# A nanobody against a helix and loop of dihydroneopterin aldolase

The site on 7,8-dihydroneopterin aldolase, an enzyme of folate biosynthesis, posed a problem of mixed chemistry. In this protein from Actinomycetota, a helical stretch displayed the opposite charges of E20 and K25 alongside polar S21 and nonpolar I24. Nearby lay V18, F19 and a loop running from P101 to V109, rich in small side chains and backbone groups. A binder had to cover nonpolar surface while finding partners for any polar groups it shielded from water.

Target sequence: MADLIEIKGIKSFGFHGVFESENIKGQDFFVDVLLELDLTRASVTDDVTDTVNYAEITDLVVEEITGERVALIEKLAGRIATRIKVVFPQVATVSVTVHKPQAPVSAQVKDISVTITR

Starting nanobody: QVQLVESGGGLVQAGGSLRLSCAASRSLRTIIEIGWYRQAPGKQRELVADIYYDGRIDYADSVKGRFTIARDNAKNTAYLQMNSLKPEDTAVYYCNAGLQTPYGEELWGQGTQVTVSS

Co-folded model of the target and the binder:
Amino acid sequence: MADLIEIKGIKSFGFHGVFESENIKGQDFFVDVLLELDLTRASVTDDVTDTVNYAEITDLVVEEITGERVALIEKLAGRIATRIKVVFPQVATVSVTVHKPQAPVSAQVKDISVTITR
Amino acid sequence: QVQLVESGGGLVQAGGSLRLSCAASRSLRTIIEIGWYRQAPGKQRELVADIYYDGRIDYADSVKGRFTIARDNAKNTAYLQMNSLKPEDTAVYYCNAGLQTPYGEELWGQGTQVTVSS
């Protein structure tokens, strides 16, 4: 049974989207990250070097939201998930959910999101 | 094919008013949003005003209280009433419409010049 680190609701402003108008005006994105890893050692040693620093995860995510624009939130989520696995090889599984609540659709929705697991 | 036709630009003295029109070539229930963007010489294109299918309106801070956007669904037309014009409002104004089609289509008008003399 894997231990979990969960970071929910990382908010930043970005310009991702299919429409050129989205690339001009931007919108808020929210990202959730769920990491599966072994936290047995950190839970005993109380040593930050025995775990994954969630501050570094949040910085990485904000960098991706504010960074190079993509058309699809699937691509943004995939890019974040892949980068986390590369930077933190102790992570067994990462799930990244990108929320785009202001996505341009012709229906009232509370949220639109995509989850990519790597 | 849907086309956007803009009209109403011109030269006006500071403090004056202009009304821009943007007509869509056919009636579509698939229009998600329609709005106005502007681009001044040497600057990036920016949002001016946007109106969504449900009546929600966004204005750029620089135009709030002076500009009013409205849509006439019977005529498939959006209007931008520009009052209290300032020299810094000088720009090419572009109409934009986002369509909810299987391909996520977006349309831009050709642009209409607005020049505000001091």

All structures and binding outcomes here were computational predictions, and none was measured. Numbering is sequential along each chain and follows no antibody scheme. Every mutation was made in the nanobody, and each trial was compared with the parent, the best design up to that point.

At the start, the nanobody's E33, D50 and Y52 surrounded target K25. Its I32, Y53 and Q100 met the long loop, while E106 and the framework residues Y37, R45, L47 and W108 lay against the helix.

## CDR2 and the target's long loop

The first trial, Y52→I/D54→R/L99→I, made the modelled interface deteriorate. In CDR2, Y52 had donated or accepted a hydrogen bond at target K25, which isoleucine cannot do, while D54 had only grazed target Q108. L99, in CDR3, had brushed target F19. The variant could not be placed reliably, so the lost hydroxyl remained only a plausible cause.

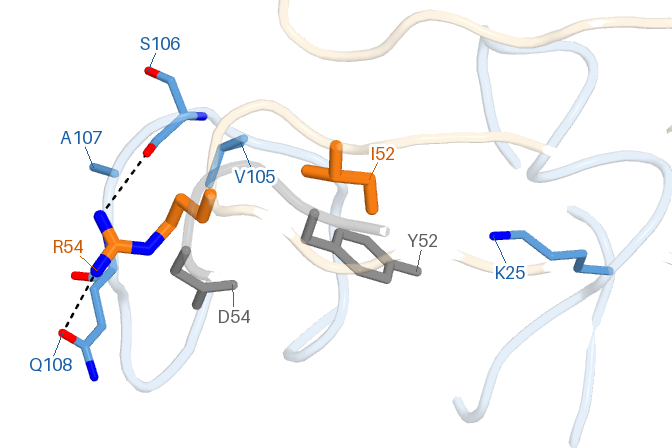
D54→R and Y52→I near target K25 and V105–Q108, with old side chains in gray, new ones in orange and target residues in blue. The close-ups each come from a single predicted structure, whose polar contacts are dashed; the discussion ignores those that don't recur across predictions.

With Y53→W/L99→Q, the modelled interface was essentially unchanged, and the parent was kept. Tryptophan preserved the packing of Y53 on target S106 and A107, and exchanged hydrogen bonds to the backbone of A107 and Q108 for one to that of V105. Q99 stayed peripheral. Nanobody E33 lost its salt bridge to K25 but reached F19 and S21, so gains and losses may have balanced.

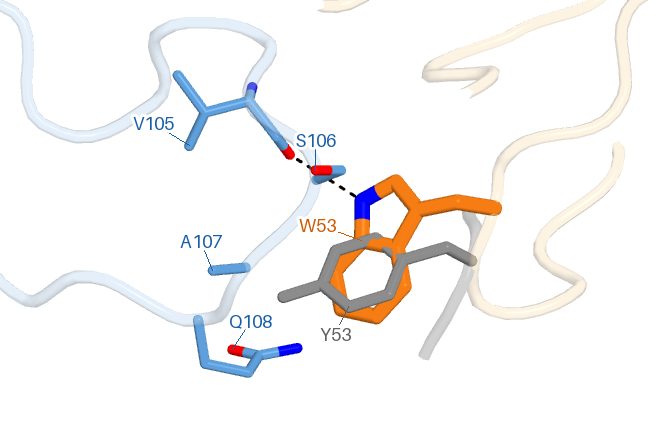
Y53→W beside target V105, S106, A107 and Q108.

Y53→F/L99→V/E106→W caused a large deterioration of the modelled interface, leaving no dependable pose. Phenylalanine lacked the hydroxyl of Y53. In CDR3, a bulky indole replaced E106, which had hydrogen-bonded to the backbone of target E20 and S21 and to the S21 side chain. Losing that acid was a likely cost, although the mutations were not separated.

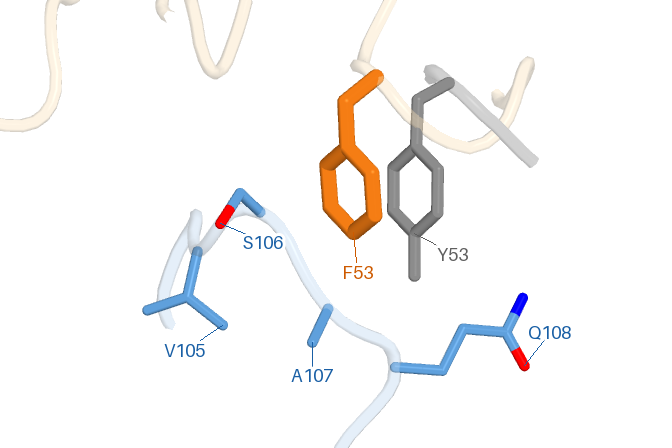
Y53→F beside target V105, S106, A107 and Q108.

## Around the helix and F19

Under G98→E/E106→D, the modelled interface improved, and this variant became the parent. G98, in CDR3, had scarcely reached target F19. Glutamate packed on F19 and S21, hydrogen-bonded to S21 and formed a salt bridge with K25. The shorter D106 kept the hydrogen bonds of E106 and, in this model, avoided its close approach to the like-charged target E20. Either mutation, or both, could have supplied the gain.

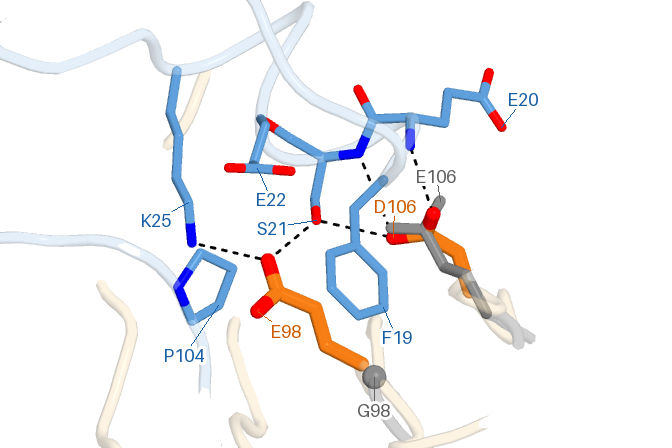
E106→D and G98→E among target F19, E20, S21, E22, K25 and P104.

The modelled interface deteriorated with Y52→E/Y103→W. Y52 had hydrogen-bonded to target K25, but glutamate found no stable partner despite its complementary charge. With three nanobody acids already at that lysine, a fourth may have been surplus. At position 103 of CDR3, tryptophan only skimmed target V18, as tyrosine had.

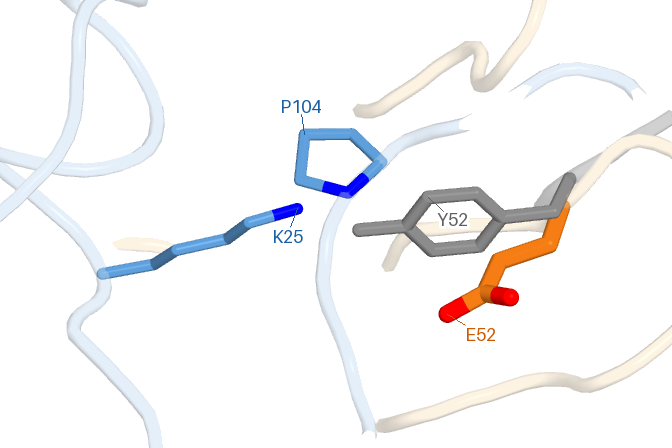
Y52→E near target K25 and P104.

L99→Y/E105→D also led to a deterioration of the modelled interface. Both CDR3 positions had marginal contact with target F19 before and after, so the aromatic ring found no new packing. Nanobody T30 lost contact with target S106, but little else accounted for the result.

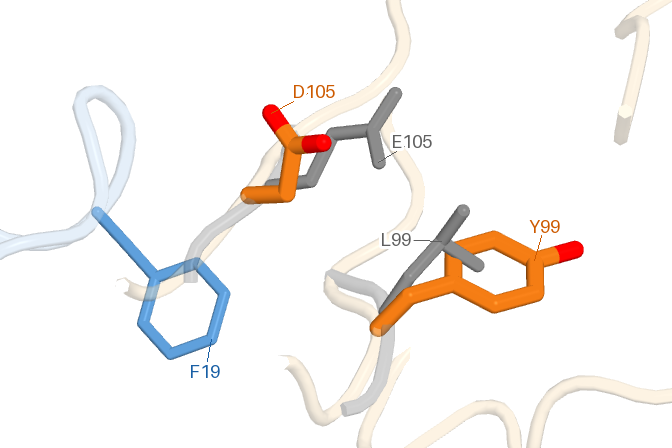
L99→Y and E105→D near target F19.

When L99→W was tried alone, the modelled interface deteriorated. Tryptophan engaged target F19 no better than leucine had, and the T30 contact again disappeared. Large rings at position 99 may have disturbed the shape of CDR3, though the contacts did not establish this.

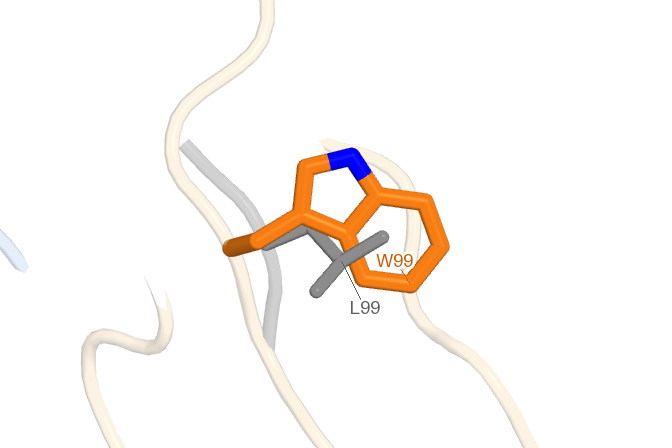
L99→W, with no target residue close enough to be drawn.

## The rim of the loop and the surroundings of K25

D54→A/D58→N/Y103→R improved the modelled interface, and all three mutations were carried forward. Alanine packed on target Q108, which aspartate had only grazed, perhaps because a methyl group is cheaper to remove from water than a carboxylate. Position 58 in CDR2 still had no lasting contact, and R103 remained at the fringe of target V18.

Nearby, nanobody Y52 gained packing on target P104, and R56 bonded to the backbone of Q102. Y53 lost two backbone hydrogen bonds and T30 left S106, so that T30 contact was evidently dispensable. No single mutation could be credited.

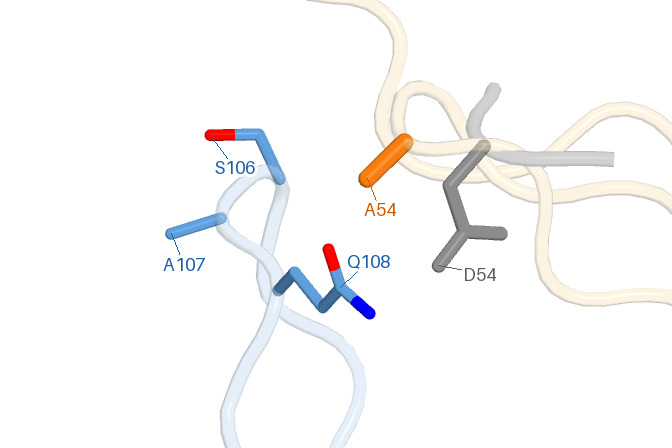
D54→A beside target S106, A107 and Q108.

Q100→R/R103→Y was set aside after the modelled interface deteriorated. Q100, in CDR3, had hydrogen-bonded to target S106, whereas arginine hardly reached it. The restored Y103 lost even the slight contact with V18. Either the missing bond or the reversal at 103 might have been responsible.

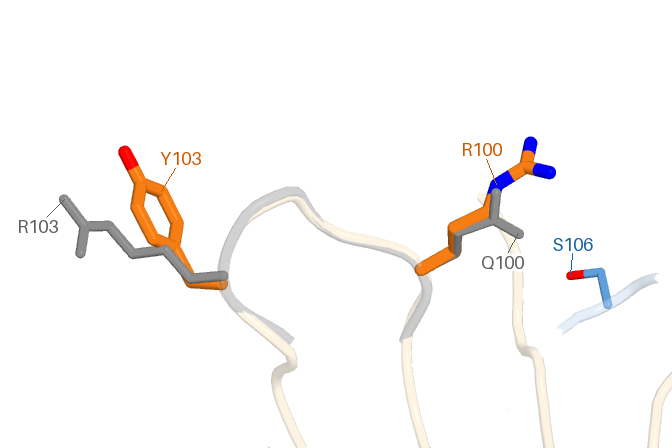
Q100→R and R103→Y with target S106.

The single mutation E33→I improved the modelled interface and gave the next parent. This CDR1 residue surrendered its salt bridge with target K25 and packed on P104 instead. Since nanobody D50 and E98 still paired with the lysine, a third acid was probably worth less than nonpolar contact with the proline ring.

The neighbours rearranged as well. Nanobody Y37 packed on K25, Y52 left K25 and P104 to bond to the backbone of Q102, and R56 shifted its hydrogen bond to the backbone of P101.

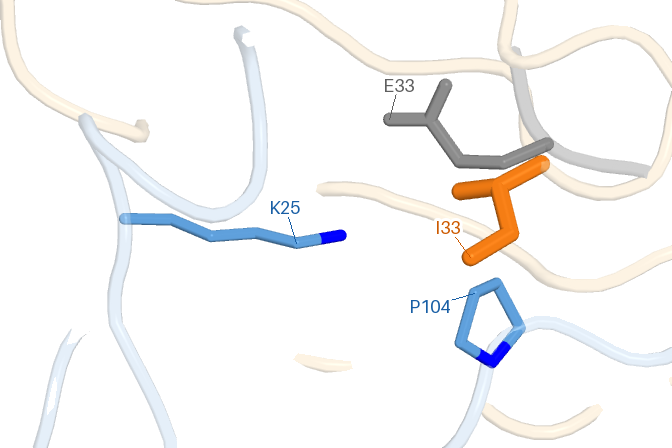
E33→I with target K25 and P104.

## CDR3 and the contacts across the site

The modelled interface deteriorated sharply with Y52→I/N96→R/D106→Q, and no credible pose emerged. Isoleucine removed the tyrosine that had packed on and bonded to target Q102. Arginine added bulk and positive charge where N96, in CDR3, had just reached target S21. Glutamine neutralised D106, which in this parent lay close to the like-charged E20 but also bonded to the E20 and S21 backbone. Any relief of repulsion was apparently outweighed.

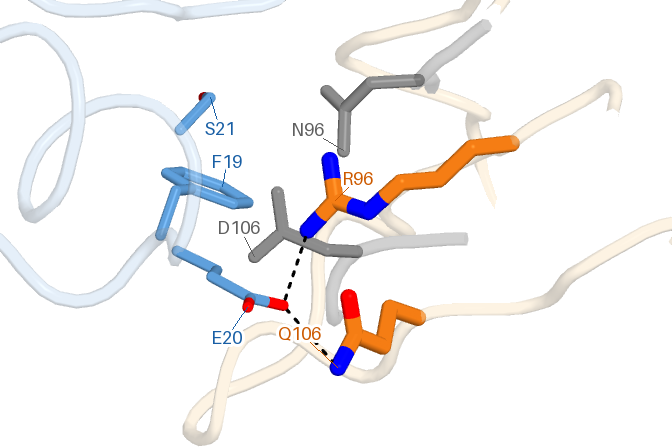
D106→Q and N96→R near target F19, E20 and S21.

Q100→R/E105→T left the modelled interface about level, and the parent stayed. Q100 had by now drifted to the edge of target S106, and arginine restored a hydrogen bond there without evident benefit. Position 105 remained barely in contact with target F19.

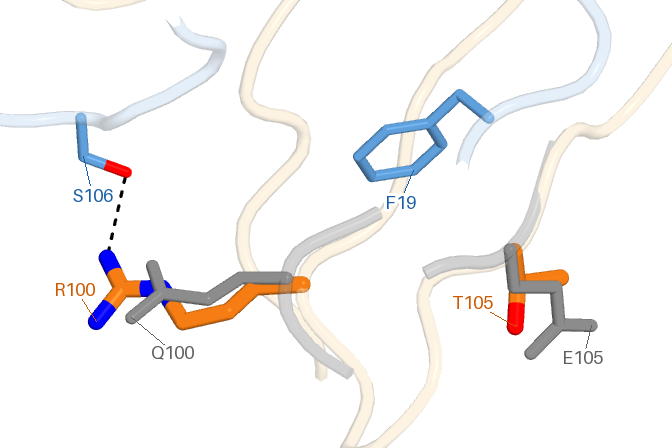
Q100→R and E105→T with target F19 and S106.

On its own, E105→T made no appreciable difference to the modelled interface and was not retained. Neither side chain did more than brush target F19. This suggested that the charge at 105 mattered little, and that R100 had been roughly neutral in the preceding trial.

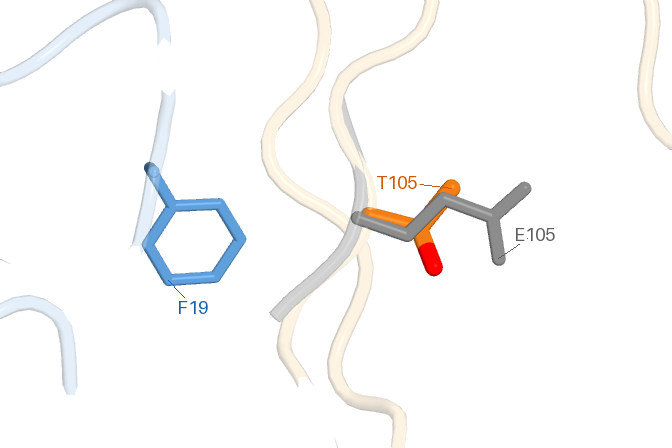
E105→T near target F19.

A large deterioration of the modelled interface followed I32→T/D50→N, whose pose was uncertain. I32, in CDR1, had packed on target P104 and V105, and threonine offered a smaller, more polar surface. D50, in CDR2, had formed a salt bridge with target K25, which neutral asparagine could not reproduce. Both losses were plausible causes.

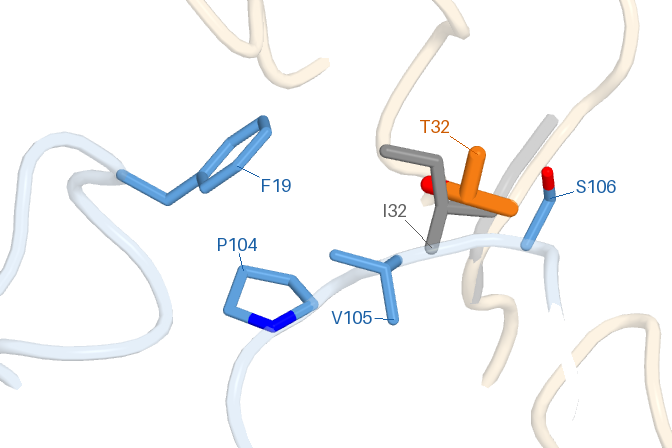
I32→T near target F19, P104, V105 and S106, with the variant laid onto the parent's pose.

With T101→S, the modelled interface held steady, and the parent was again kept. This CDR3 position had no consistent target contact with either residue, so the lost methyl group probably had little to do.

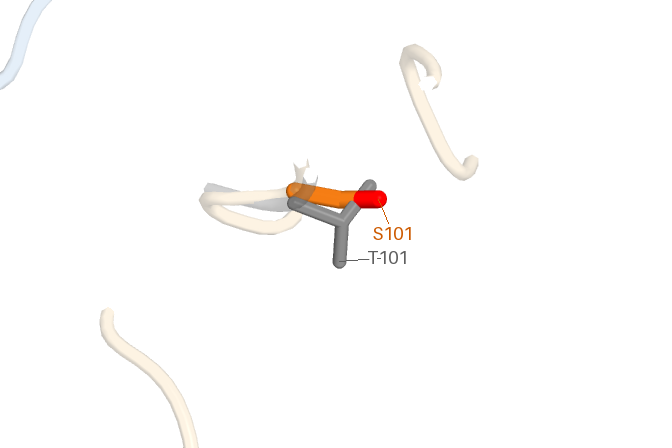
T101→S, with no target residue close enough to be drawn.

A54→V/N96→E/E105→S made the modelled interface deteriorate. Valine extended the packing at 54 from target Q108 to A107, E96 packed on and bonded to target S21, and S105 stayed peripheral. These added contacts did not explain the decline. One possibility was that E96 crowded negative charge near nanobody E98 and D106, which already engaged S21.

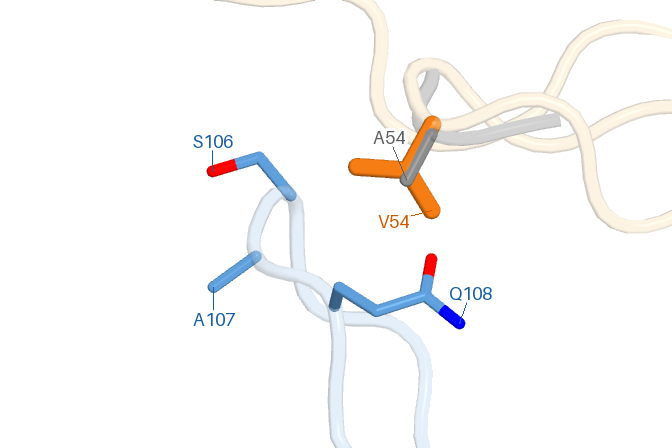
A54→V beside target S106, A107 and Q108.

## What the site asked of a binder

The best design carried E33→I/D54→A/D58→N/G98→E/Y103→R/E106→D. Its modelled interface was greatly improved over the start and was predicted with confidence.

Final nanobody: QVQLVESGGGLVQAGGSLRLSCAASRSLRTIIIIGWYRQAPGKQRELVADIYYAGRINYADSVKGRFTIARDNAKNTAYLQMNSLKPEDTAVYYCNAELQTPRGEDLWGQGTQVTVSS

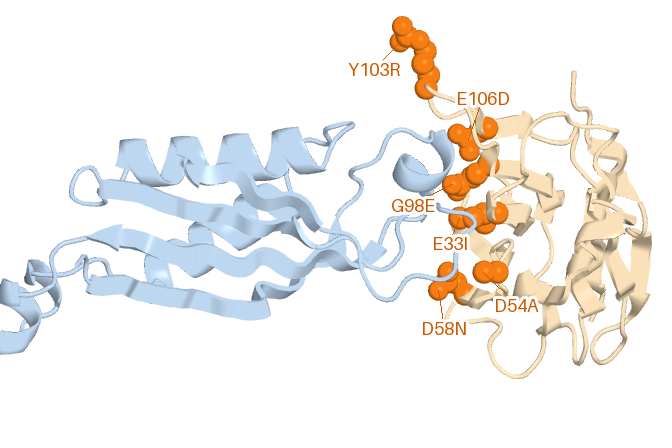
The final complex, with the target in pale blue, the nanobody in pale orange and side chains that differ from the start as orange spheres.

At the helix, the predictions favored acids at nanobody positions 50 and 98 to pair with target K25, and aspartate at 106 to bond to the backbone of E20 and S21. Framework Y37, L47 and W108 supplied the surrounding packing.

At the loop, they favored branched nonpolar side chains at 32 and 33 against target P104, with I32 also covering V105. The preference for isoleucine at 33 was the only gain traced to a single mutation. Y52, R56 and N58 provided hydrogen bonds around target P101 and Q102, an aromatic residue at 53 covered S106, and a small alanine at 54 met Q108.

The predictions argued against large rings at 99 and further acids around K25 and S21. Variants that replaced Y52, weakened I32 and D50, or removed the acid at 106 all fared worse, though always in combination with other mutations. Conservative change at 101 and loss of charge at 105 were tolerated but offered no predicted gain.